The target is a DUF5622 domain-containing protein from Acidilobales.

Its sequence: MGDRRNKVVFIFMGKGKGYLKVRLFRKRKEEDPDRVVVLGKVEKPLPGYQVIRLEELEAAVREKLEKA

The starting binder, an antibody Fv: VH: QVQLVQSGAEVKKPGASVKVSCKASGYTSTDYFMSWVRQAPGQGIEWMGWILPNLGLINYAQKVQGRVTMTTDRSTSTAYMDLRSLRSDDTAVYYCARRPTEIYDSSGYYKVTEVWGQGTTVTVSS VL: DVVMTQSPLSLPVTLGQPASISCRSSQSLQDSYGNTYLNWFQQRPGQSPRRLIYKVSNRDSGVPDRFSGSGSGTDFTLKISRVEAEDVGFYYCMQLFQAPYTFGGGTKVEIK

A model of the two together, with the target as the first chain:
Amino acid sequence: MGDRRNKVVFIFMGKGKGYLKVRLFRKRKEEDPDRVVVLGKVEKPLPGYQVIRLEELEAAVREKLEKA
Amino acid sequence: QVQLVQSGAEVKKPGASVKVSCKASGYTSTDYFMSWVRQAPGQGIEWMGWILPNLGLINYAQKVQGRVTMTTDRSTSTAYMDLRSLRSDDTAVYYCARRPTEIYDSSGYYKVTEVWGQGTTVTVSS
Amino acid sequence: DVVMTQSPLSLPVTLGQPASISCRSSQSLQDSYGNTYLNWFQQRPGQSPRRLIYKVSNRDSGVPDRFSGSGSGTDFTLKISRVEAEDVGFYYCMQLFQAPYTFGGGTKVEIK
Repeated sequence: MGDRRNKVVFIFMGKGKGYLKVRLFRKRKEEDPDRVVVLGKVEKPLPGYQVIRLEELEAAVREKLEKA
Repeated sequence: QVQLVQSGAEVKKPGASVKVSCKASGYTSTDYFMSWVRQAPGQGIEWMGWILPNLGLINYAQKVQGRVTMTTDRSTSTAYMDLRSLRSDDTAVYYCARRPTEIYDSSGYYKVTEVWGQGTTVTVSS
Repeated sequence: DVVMTQSPLSLPVTLGQPASISCRSSQSLQDSYGNTYLNWFQQRPGQSPRRLIYKVSNRDSGVPDRFSGSGSGTDFTLKISRVEAEDVGFYYCMQLFQAPYTFGGGTKVEIK
């Protein structure tokens, strides 16, 4: 059983491109490619969840999410 | 009311490291960017990066990437900025600042204040 | 990187008179939904920065209404309608549209 503090965030991909639902594994090292896992694409986030714009992300994370 | 209290001034030699702490007091949410910036004497303000404590996301400014590590200890509500391989041009006042993240809610927006620490002077000299 | 250019560098003002500070970005700070990510900060002598204005024109809590922000796209303005003695210090614009976040070079406001 993994760390129960795994977190979900929605990444805004731009108008007409919707959001990525992303799970973060905080216990994994920051350079670990499996620290950031795409769960799916949605048109709208779930209420009460954090939304972060793609442009605010570190370049490596942004590049990974653009390929999803 | 949230306050950010930073660790005290540091004097370091070139090649050393410094670890600045930033402790939050009062009510704290985990839904915020903890940012680090610095200001060299007589100069403007330079962003160094941010960490999202609850999510574990990090973004380092390119000019310090490879020399900086930003961490948090959620049990003590404390953020840390560790800058290695110090040079004289790292002499600056270092600030932590906390900015809330956007929360999706179709009914309204939450107004949340941005809070800054008091600053930590780091002097790098031989 | 987004370059932020402020003018003037130094702004001596008479008490009770208006002051205006300009900020220009090297690219649009507006997202695809029309939100514009430009903030203004005040730094009084010997103090840490304080956010005055977020998203171009929204005053933070406790910021006097003599401070106002305006602009769009790449051109932004901070105005102080009637300068008071406590307004002395440096003012910075900052973009947070995209990382790395960048600040303008600052404007020193002083009483003449």

The site includes a strand carrying Val51, Ile52 and Arg53, the loop from Pro45 to Gln50 before it, and helical Glu55 and Glu56 after it. Target residues have no prefix, while H: and L: mark the binder's heavy and light chains, each numbered sequentially. All structures and binding changes here are computed, not measured in a lab.

## Variant 1

H:Asp31 rests against Gln50, and the backbone of L:Phe97 hydrogen-bonds to Arg53. How would H:Asp31→Asn/L:Phe97→Gly change engagement with the target?

Predicted engagement is about the same, so the start remains the working design. Asparagine adds a hydrogen bond to Gln50, and glycine keeps the backbone bond, which needs no side chain.

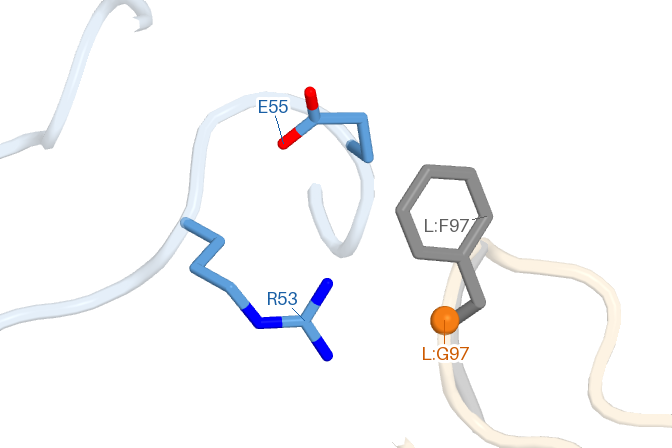
L:Phe97→Gly near Arg53 and Glu55, with the old side chain gray, the new residue orange and target residues blue. These views use one predicted model apiece and draw its polar contacts as dashes; the text follows the consensus of the predictions, so the two can differ.

## Variant 2

H:Val112, in CDR-H3, makes no lasting target contact. How does H:Val112→Ile change affinity?

Predicted affinity hardly moves, and valine stays. Isoleucine makes no lasting contact either, which probably explains the indifference.

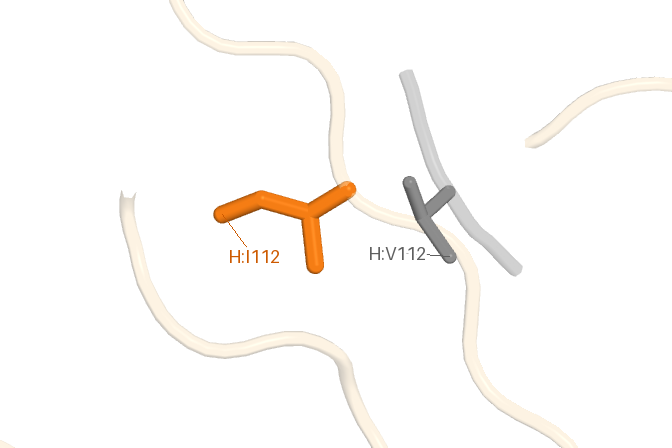
H:Val112→Ile, with no target residue near enough to draw.

## Variant 3

L:Tyr37 lies against Arg53. With L:Tyr37→Ser, would the binder hold on more firmly?

No, the predicted hold is weaker. Serine scarcely reaches Arg53, and heavy-chain packing against Glu30, Ile52 and Glu56 is reduced. The ring, which is retained, may help seat both chains.

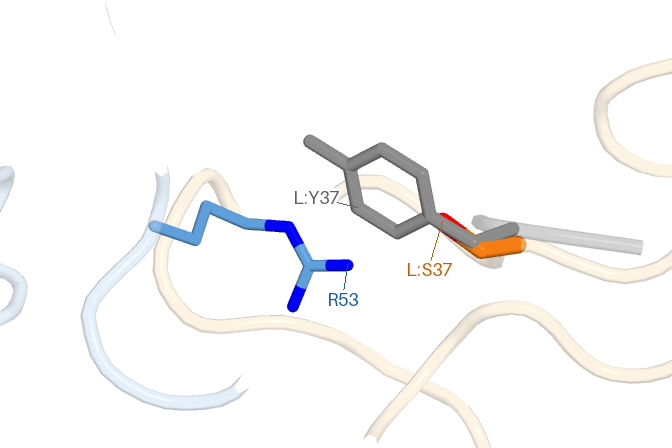
L:Tyr37→Ser beside Arg53.

## Variant 4

H:Leu55 nestles against Lys7, Val9 and Leu24, H:Arg99 forms a salt bridge with Glu56, and L:Phe97's backbone bonds to Arg53. If H:Leu55→His/H:Arg99→Glu/L:Phe97→Ile were made, would binding suffer?

Yes, predicted binding suffers badly, and the variant is dropped. It cannot be placed reliably on the target. Repulsion from Glu56 is a plausible cause, though no replacement is tested alone.

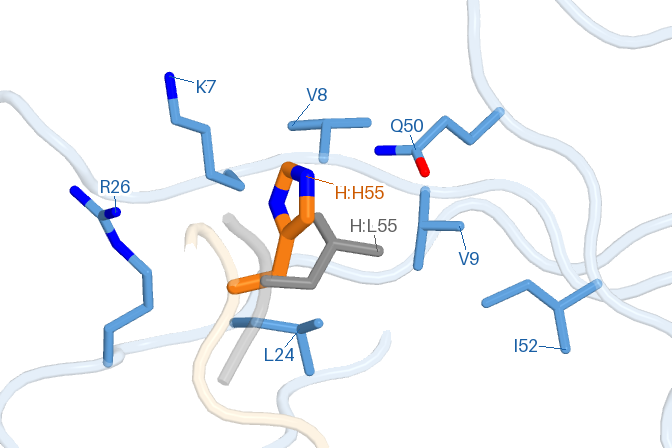
H:Leu55→His, overlaid on the earlier design's pose, near Lys7, Val9 and Leu24.

## Variant 5

H:Leu57 touches Leu24, H:Ile103 lies along Gly48 to Gln50, and L:Phe97 has its backbone bond to Arg53. How would H:Leu57→Ile/H:Ile103→Val/L:Phe97→Tyr change engagement?

Modelled engagement weakens sharply, so none is kept. No trustworthy arrangement emerges, leaving no contacts to explain why such conservative replacements cost so much.

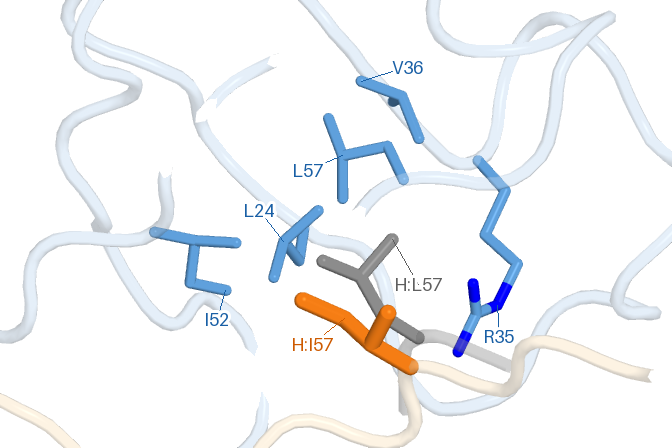
H:Leu57→Ile near Leu24, Arg35 and Ile52.

## Variant 6

Recall H:Arg99's salt bridge to Glu56 and L:Phe97's backbone bond to Arg53. How does H:Arg99→Gln/L:Phe97→Thr change affinity?

Predicted affinity falls steeply, and the pair is discarded. Placement is again uncertain. Both variants lacking the arginine fare badly, suggesting that the salt bridge matters, but both also put a β-branched residue at L:97.

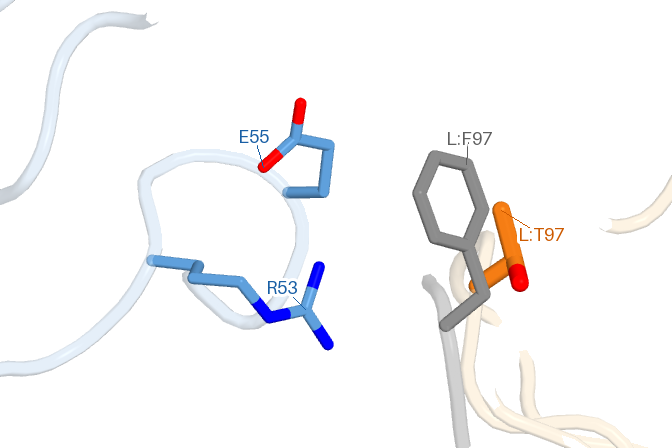
L:Phe97→Thr, overlaid on the earlier design's pose, near Arg53 and Glu55.

## Variant 7

H:Tyr104 covers Pro45, Leu46 and Pro47 and pairs its backbone with Gly48 and Tyr49. L:Leu96's backbone bonds to Arg53. With H:Tyr104→Val/L:Leu96→Phe, would the binder hold on more firmly?

Yes, the predicted hold is firmer, and this becomes the working design. Both positions keep their contacts, while H:Glu102 gains packing against Val51. CDR-H3 may sit more snugly, though neither replacement can be credited alone.

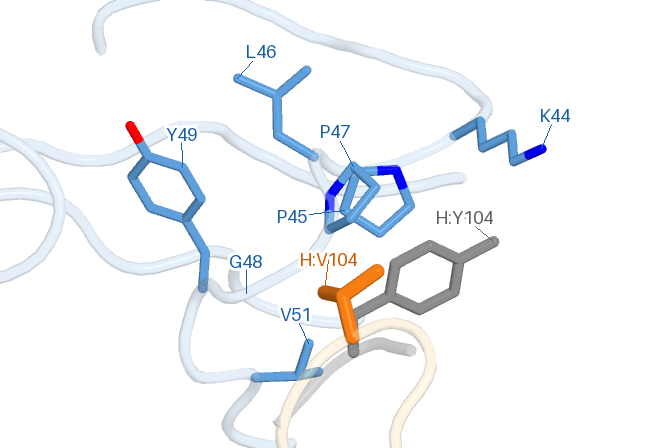
H:Tyr104→Val beside the loop from Lys44 to Tyr49.

## Variant 8

H:Leu52 meets the target's Ile52. If H:Leu52→Trp were made, would binding suffer?

Yes, predicted binding suffers greatly, so leucine stays. Tryptophan touches Val9, Gln50 and Ile52 and hydrogen-bonds to Gln50, but H:Ile58 and H:Tyr60 lose Glu30. Its bulk probably shifts CDR-H2, making local gains at a cost elsewhere.

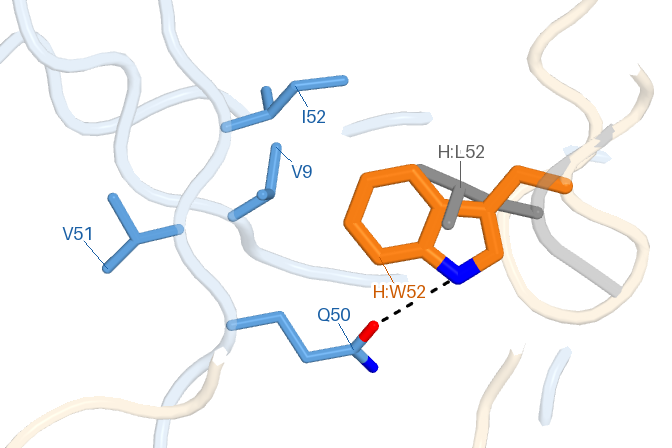
H:Leu52→Trp near Val9, Gln50 and Ile52.

## Variant 9

H:Asp31 now both touches and hydrogen-bonds to Gln50. How would H:Asp31→Glu change engagement?

Computed engagement strengthens, and glutamate joins the working design. It touches Gln50 without the hydrogen bond, while H:Leu55 gains Val8. Extra length may ease the fit, but the contacts offer no clear explanation.

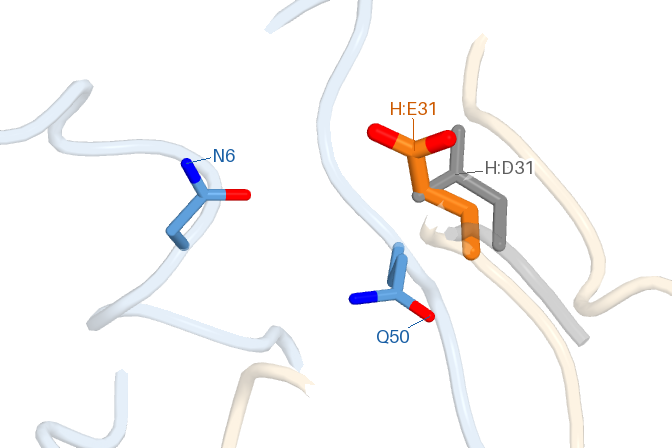
H:Asp31→Glu near Asn6 and Gln50.

## Variant 10

H:Leu52 sits against Ile52, and H:Ile103 against Gly48 to Gln50. How does H:Leu52→Tyr/H:Ile103→Asn change affinity?

Predicted affinity drops sharply, and neither is kept. The complex is too uncertain to read. Tyrosine may crowd the site as tryptophan seems to, and asparagine gives up nonpolar surface.

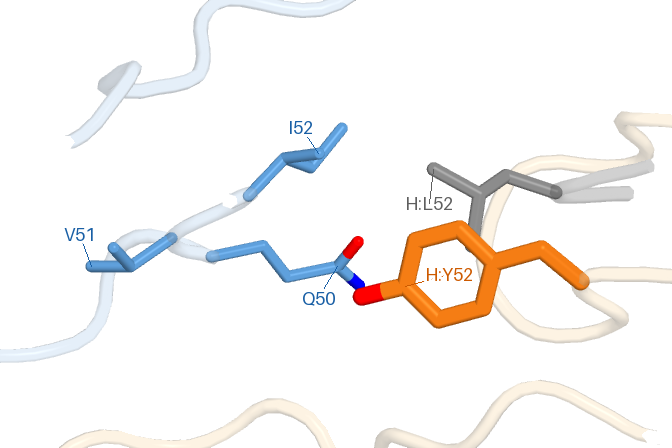
H:Leu52→Tyr near Gln50, Val51 and Ile52.

## Variant 11

H:Leu52 touches Ile52, H:Val104 touches Pro45 to Pro47 and Val51, and L:Phe96's backbone bonds to Arg53. With H:Leu52→Ile/H:Val104→Tyr/L:Phe96→Leu, would the binder hold on more firmly?

Yes, the modelled hold is firmer, making this the working design. H:Ile52 still meets Ile52, while H:Tyr104 packs only against Pro45, and the backbone bonds survive. H:Thr101 gains Ile52, L:Phe97 gains Glu55, and L:Tyr37 hydrogen-bonds to Arg53. Since the other two replacements undo a favorable pair, isoleucine's shape is a plausible cause, although it is not tested alone.

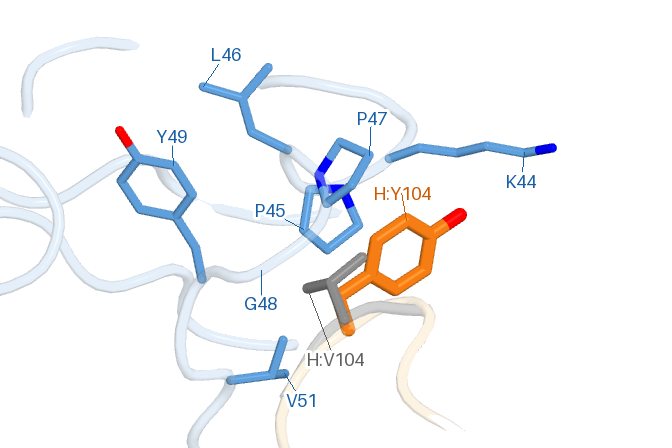
H:Val104→Tyr beside the loop from Lys44 to Tyr49.

## Variant 12

H:Phe33 touches Ile52, H:Asn54 hydrogen-bonds with Arg5, Asn6, Arg26 and Gln50, and L:Leu96's backbone bonds to Arg53. If H:Phe33→Asn/H:Asn54→Gln/L:Leu96→Ile were made, would binding suffer?

Yes, predicted binding suffers severely, and all three are dropped. H:Asn33 trades Ile52 for a bond to Gln50, H:Gln54 merely grazes Arg26 and Gln50, and L:Ile96 keeps the backbone bond. Lost nonpolar packing and the broken polar network may both contribute.

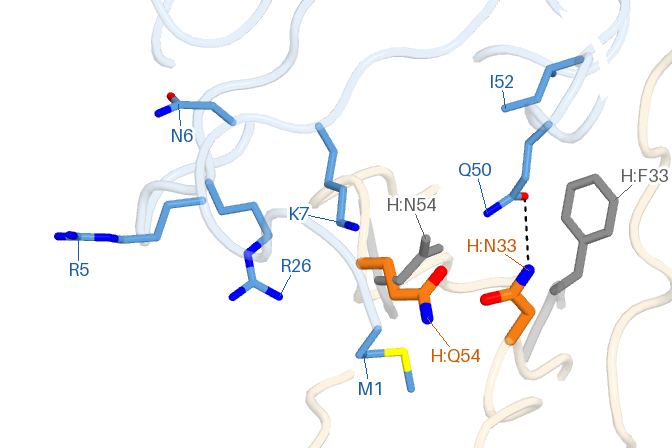
H:Phe33→Asn/H:Asn54→Gln near Arg5, Asn6, Arg26, Gln50 and Ile52.

## Variant 13

H:Glu31 touches Gln50, H:Lys111 has no persistent target contact, and L:Leu96's backbone bonds to Arg53. How would H:Glu31→Asp/H:Lys111→Pro/L:Leu96→Glu change engagement?

Predicted engagement weakens, so the working design stands. Contacts at these positions are unchanged, but H:Asn54 loses its bond to Arg5 and H:Leu55 loses Asn6. Undoing the earlier gain at H:31 may contribute, as may proline's constraint on CDR-H3.

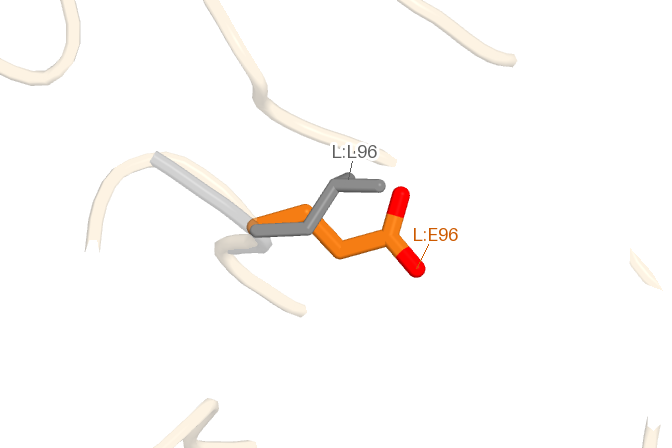
L:Leu96→Glu, with no target residue near enough to draw.

## Variant 14

H:Tyr104 rests on Pro45 and pairs its backbone with Gly48 and Tyr49. How does H:Tyr104→Asn change affinity?

Predicted affinity falls, and tyrosine stays. Asparagine keeps those contacts, touches Pro47 and hydrogen-bonds to the backbone of Pro45 and Leu46, while H:Leu55 loses Asn6. This proline-rich loop probably prefers the nonpolar surface of tyrosine or valine, since new hydrogen bonds must compete with water.

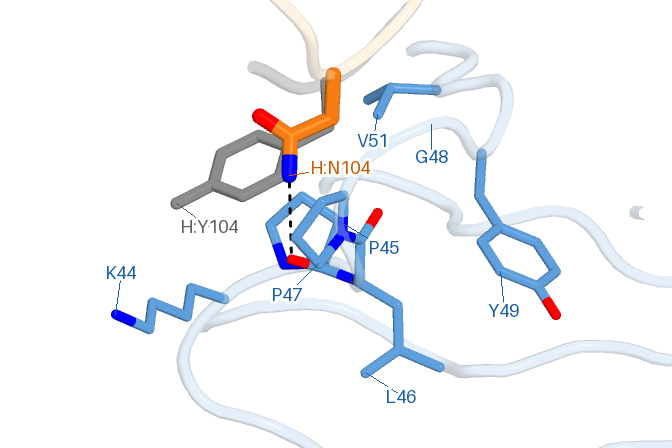
H:Tyr104→Asn near Pro45, Leu46 and Pro47.

## Variant 15

H:Ile52 presses against the target's Ile52. With H:Ile52→Gln, would the binder hold on more firmly?

No, the computed hold is far weaker, and isoleucine stays. Glutamine bonds to Gln50 instead, and H:Asn54 loses Arg5 and Asn6. A polar amide seems a poor partner for this hydrophobic spot.

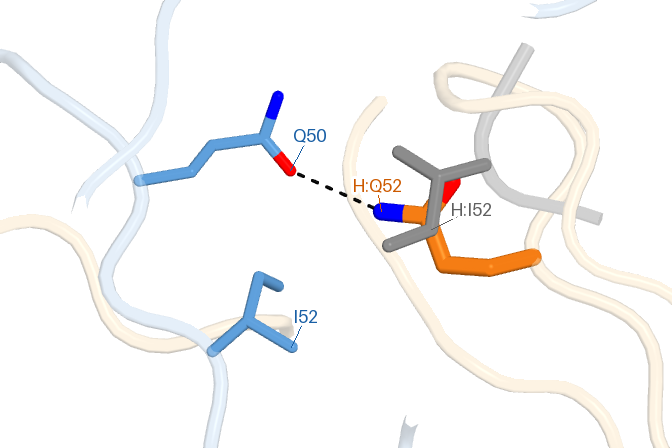
H:Ile52→Gln near Gln50 and Ile52.

## Variant 16

H:Glu31 leans on Gln50. If H:Glu31→Arg were made, would binding suffer?

No, predicted binding holds about steady, and the working design keeps glutamate. Arginine touches Gln50 and Arg5 and bonds to Gly48's backbone, perhaps offsetting repulsion from Arg5. Length may matter more here than charge.

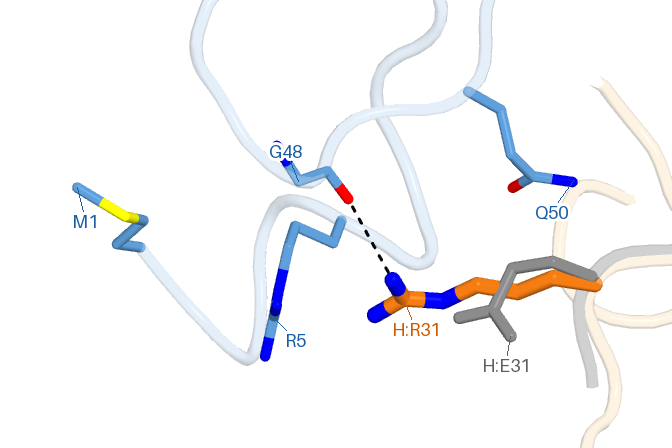
H:Glu31→Arg near Arg5, Gly48 and Gln50.

## What this target wants

The best design is variant 11, predicted to bind far better than the start, from which it differs only by H:Asp31→Glu/H:Leu52→Ile.

Its sequence: VH: QVQLVQSGAEVKKPGASVKVSCKASGYTSTEYFMSWVRQAPGQGIEWMGWIIPNLGLINYAQKVQGRVTMTTDRSTSTAYMDLRSLRSDDTAVYYCARRPTEIYDSSGYYKVTEVWGQGTTVTVSS VL: DVVMTQSPLSLPVTLGQPASISCRSSQSLQDSYGNTYLNWFQQRPGQSPRRLIYKVSNRDSGVPDRFSGSGSGTDFTLKISRVEAEDVGFYYCMQLFQAPYTFGGGTKVEIK

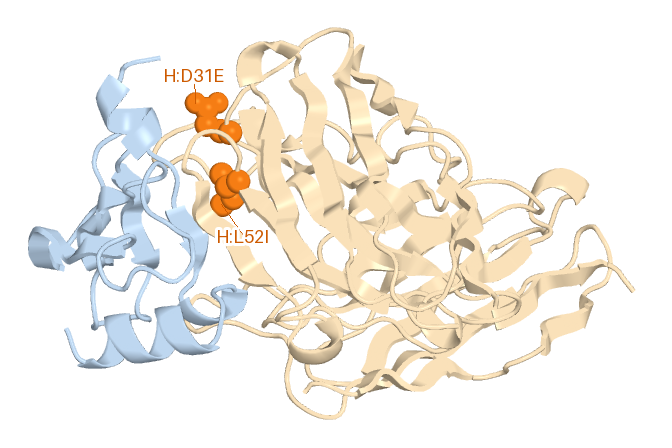
The final complex, with the target pale blue, the binder pale orange and the side chains that differ from the start as orange spheres.

The predictions favor a compact hydrophobic residue at H:52 against Ile52, with isoleucine in the best design. They also favor tyrosine at L:37 against Arg53, nonpolar surface at H:104 against Pro45, and a long side chain at H:31 beside Gln50. Evidence from combined replacements supports, less directly, keeping H:Arg99 opposite Glu56, H:Phe33 on Ile52, H:Asn54 in its polar network, and the hydrophobic H:Leu55, H:Leu57 and H:Ile103.

Backbone hydrogen bonds from both CDR3 loops run along the target between Gly48 and Glu55, but preserving them is not enough. The predictions argue against aromatic or polar residues at H:52, serine at L:37 and asparagine at H:104, even where the replacement gains a hydrogen bond.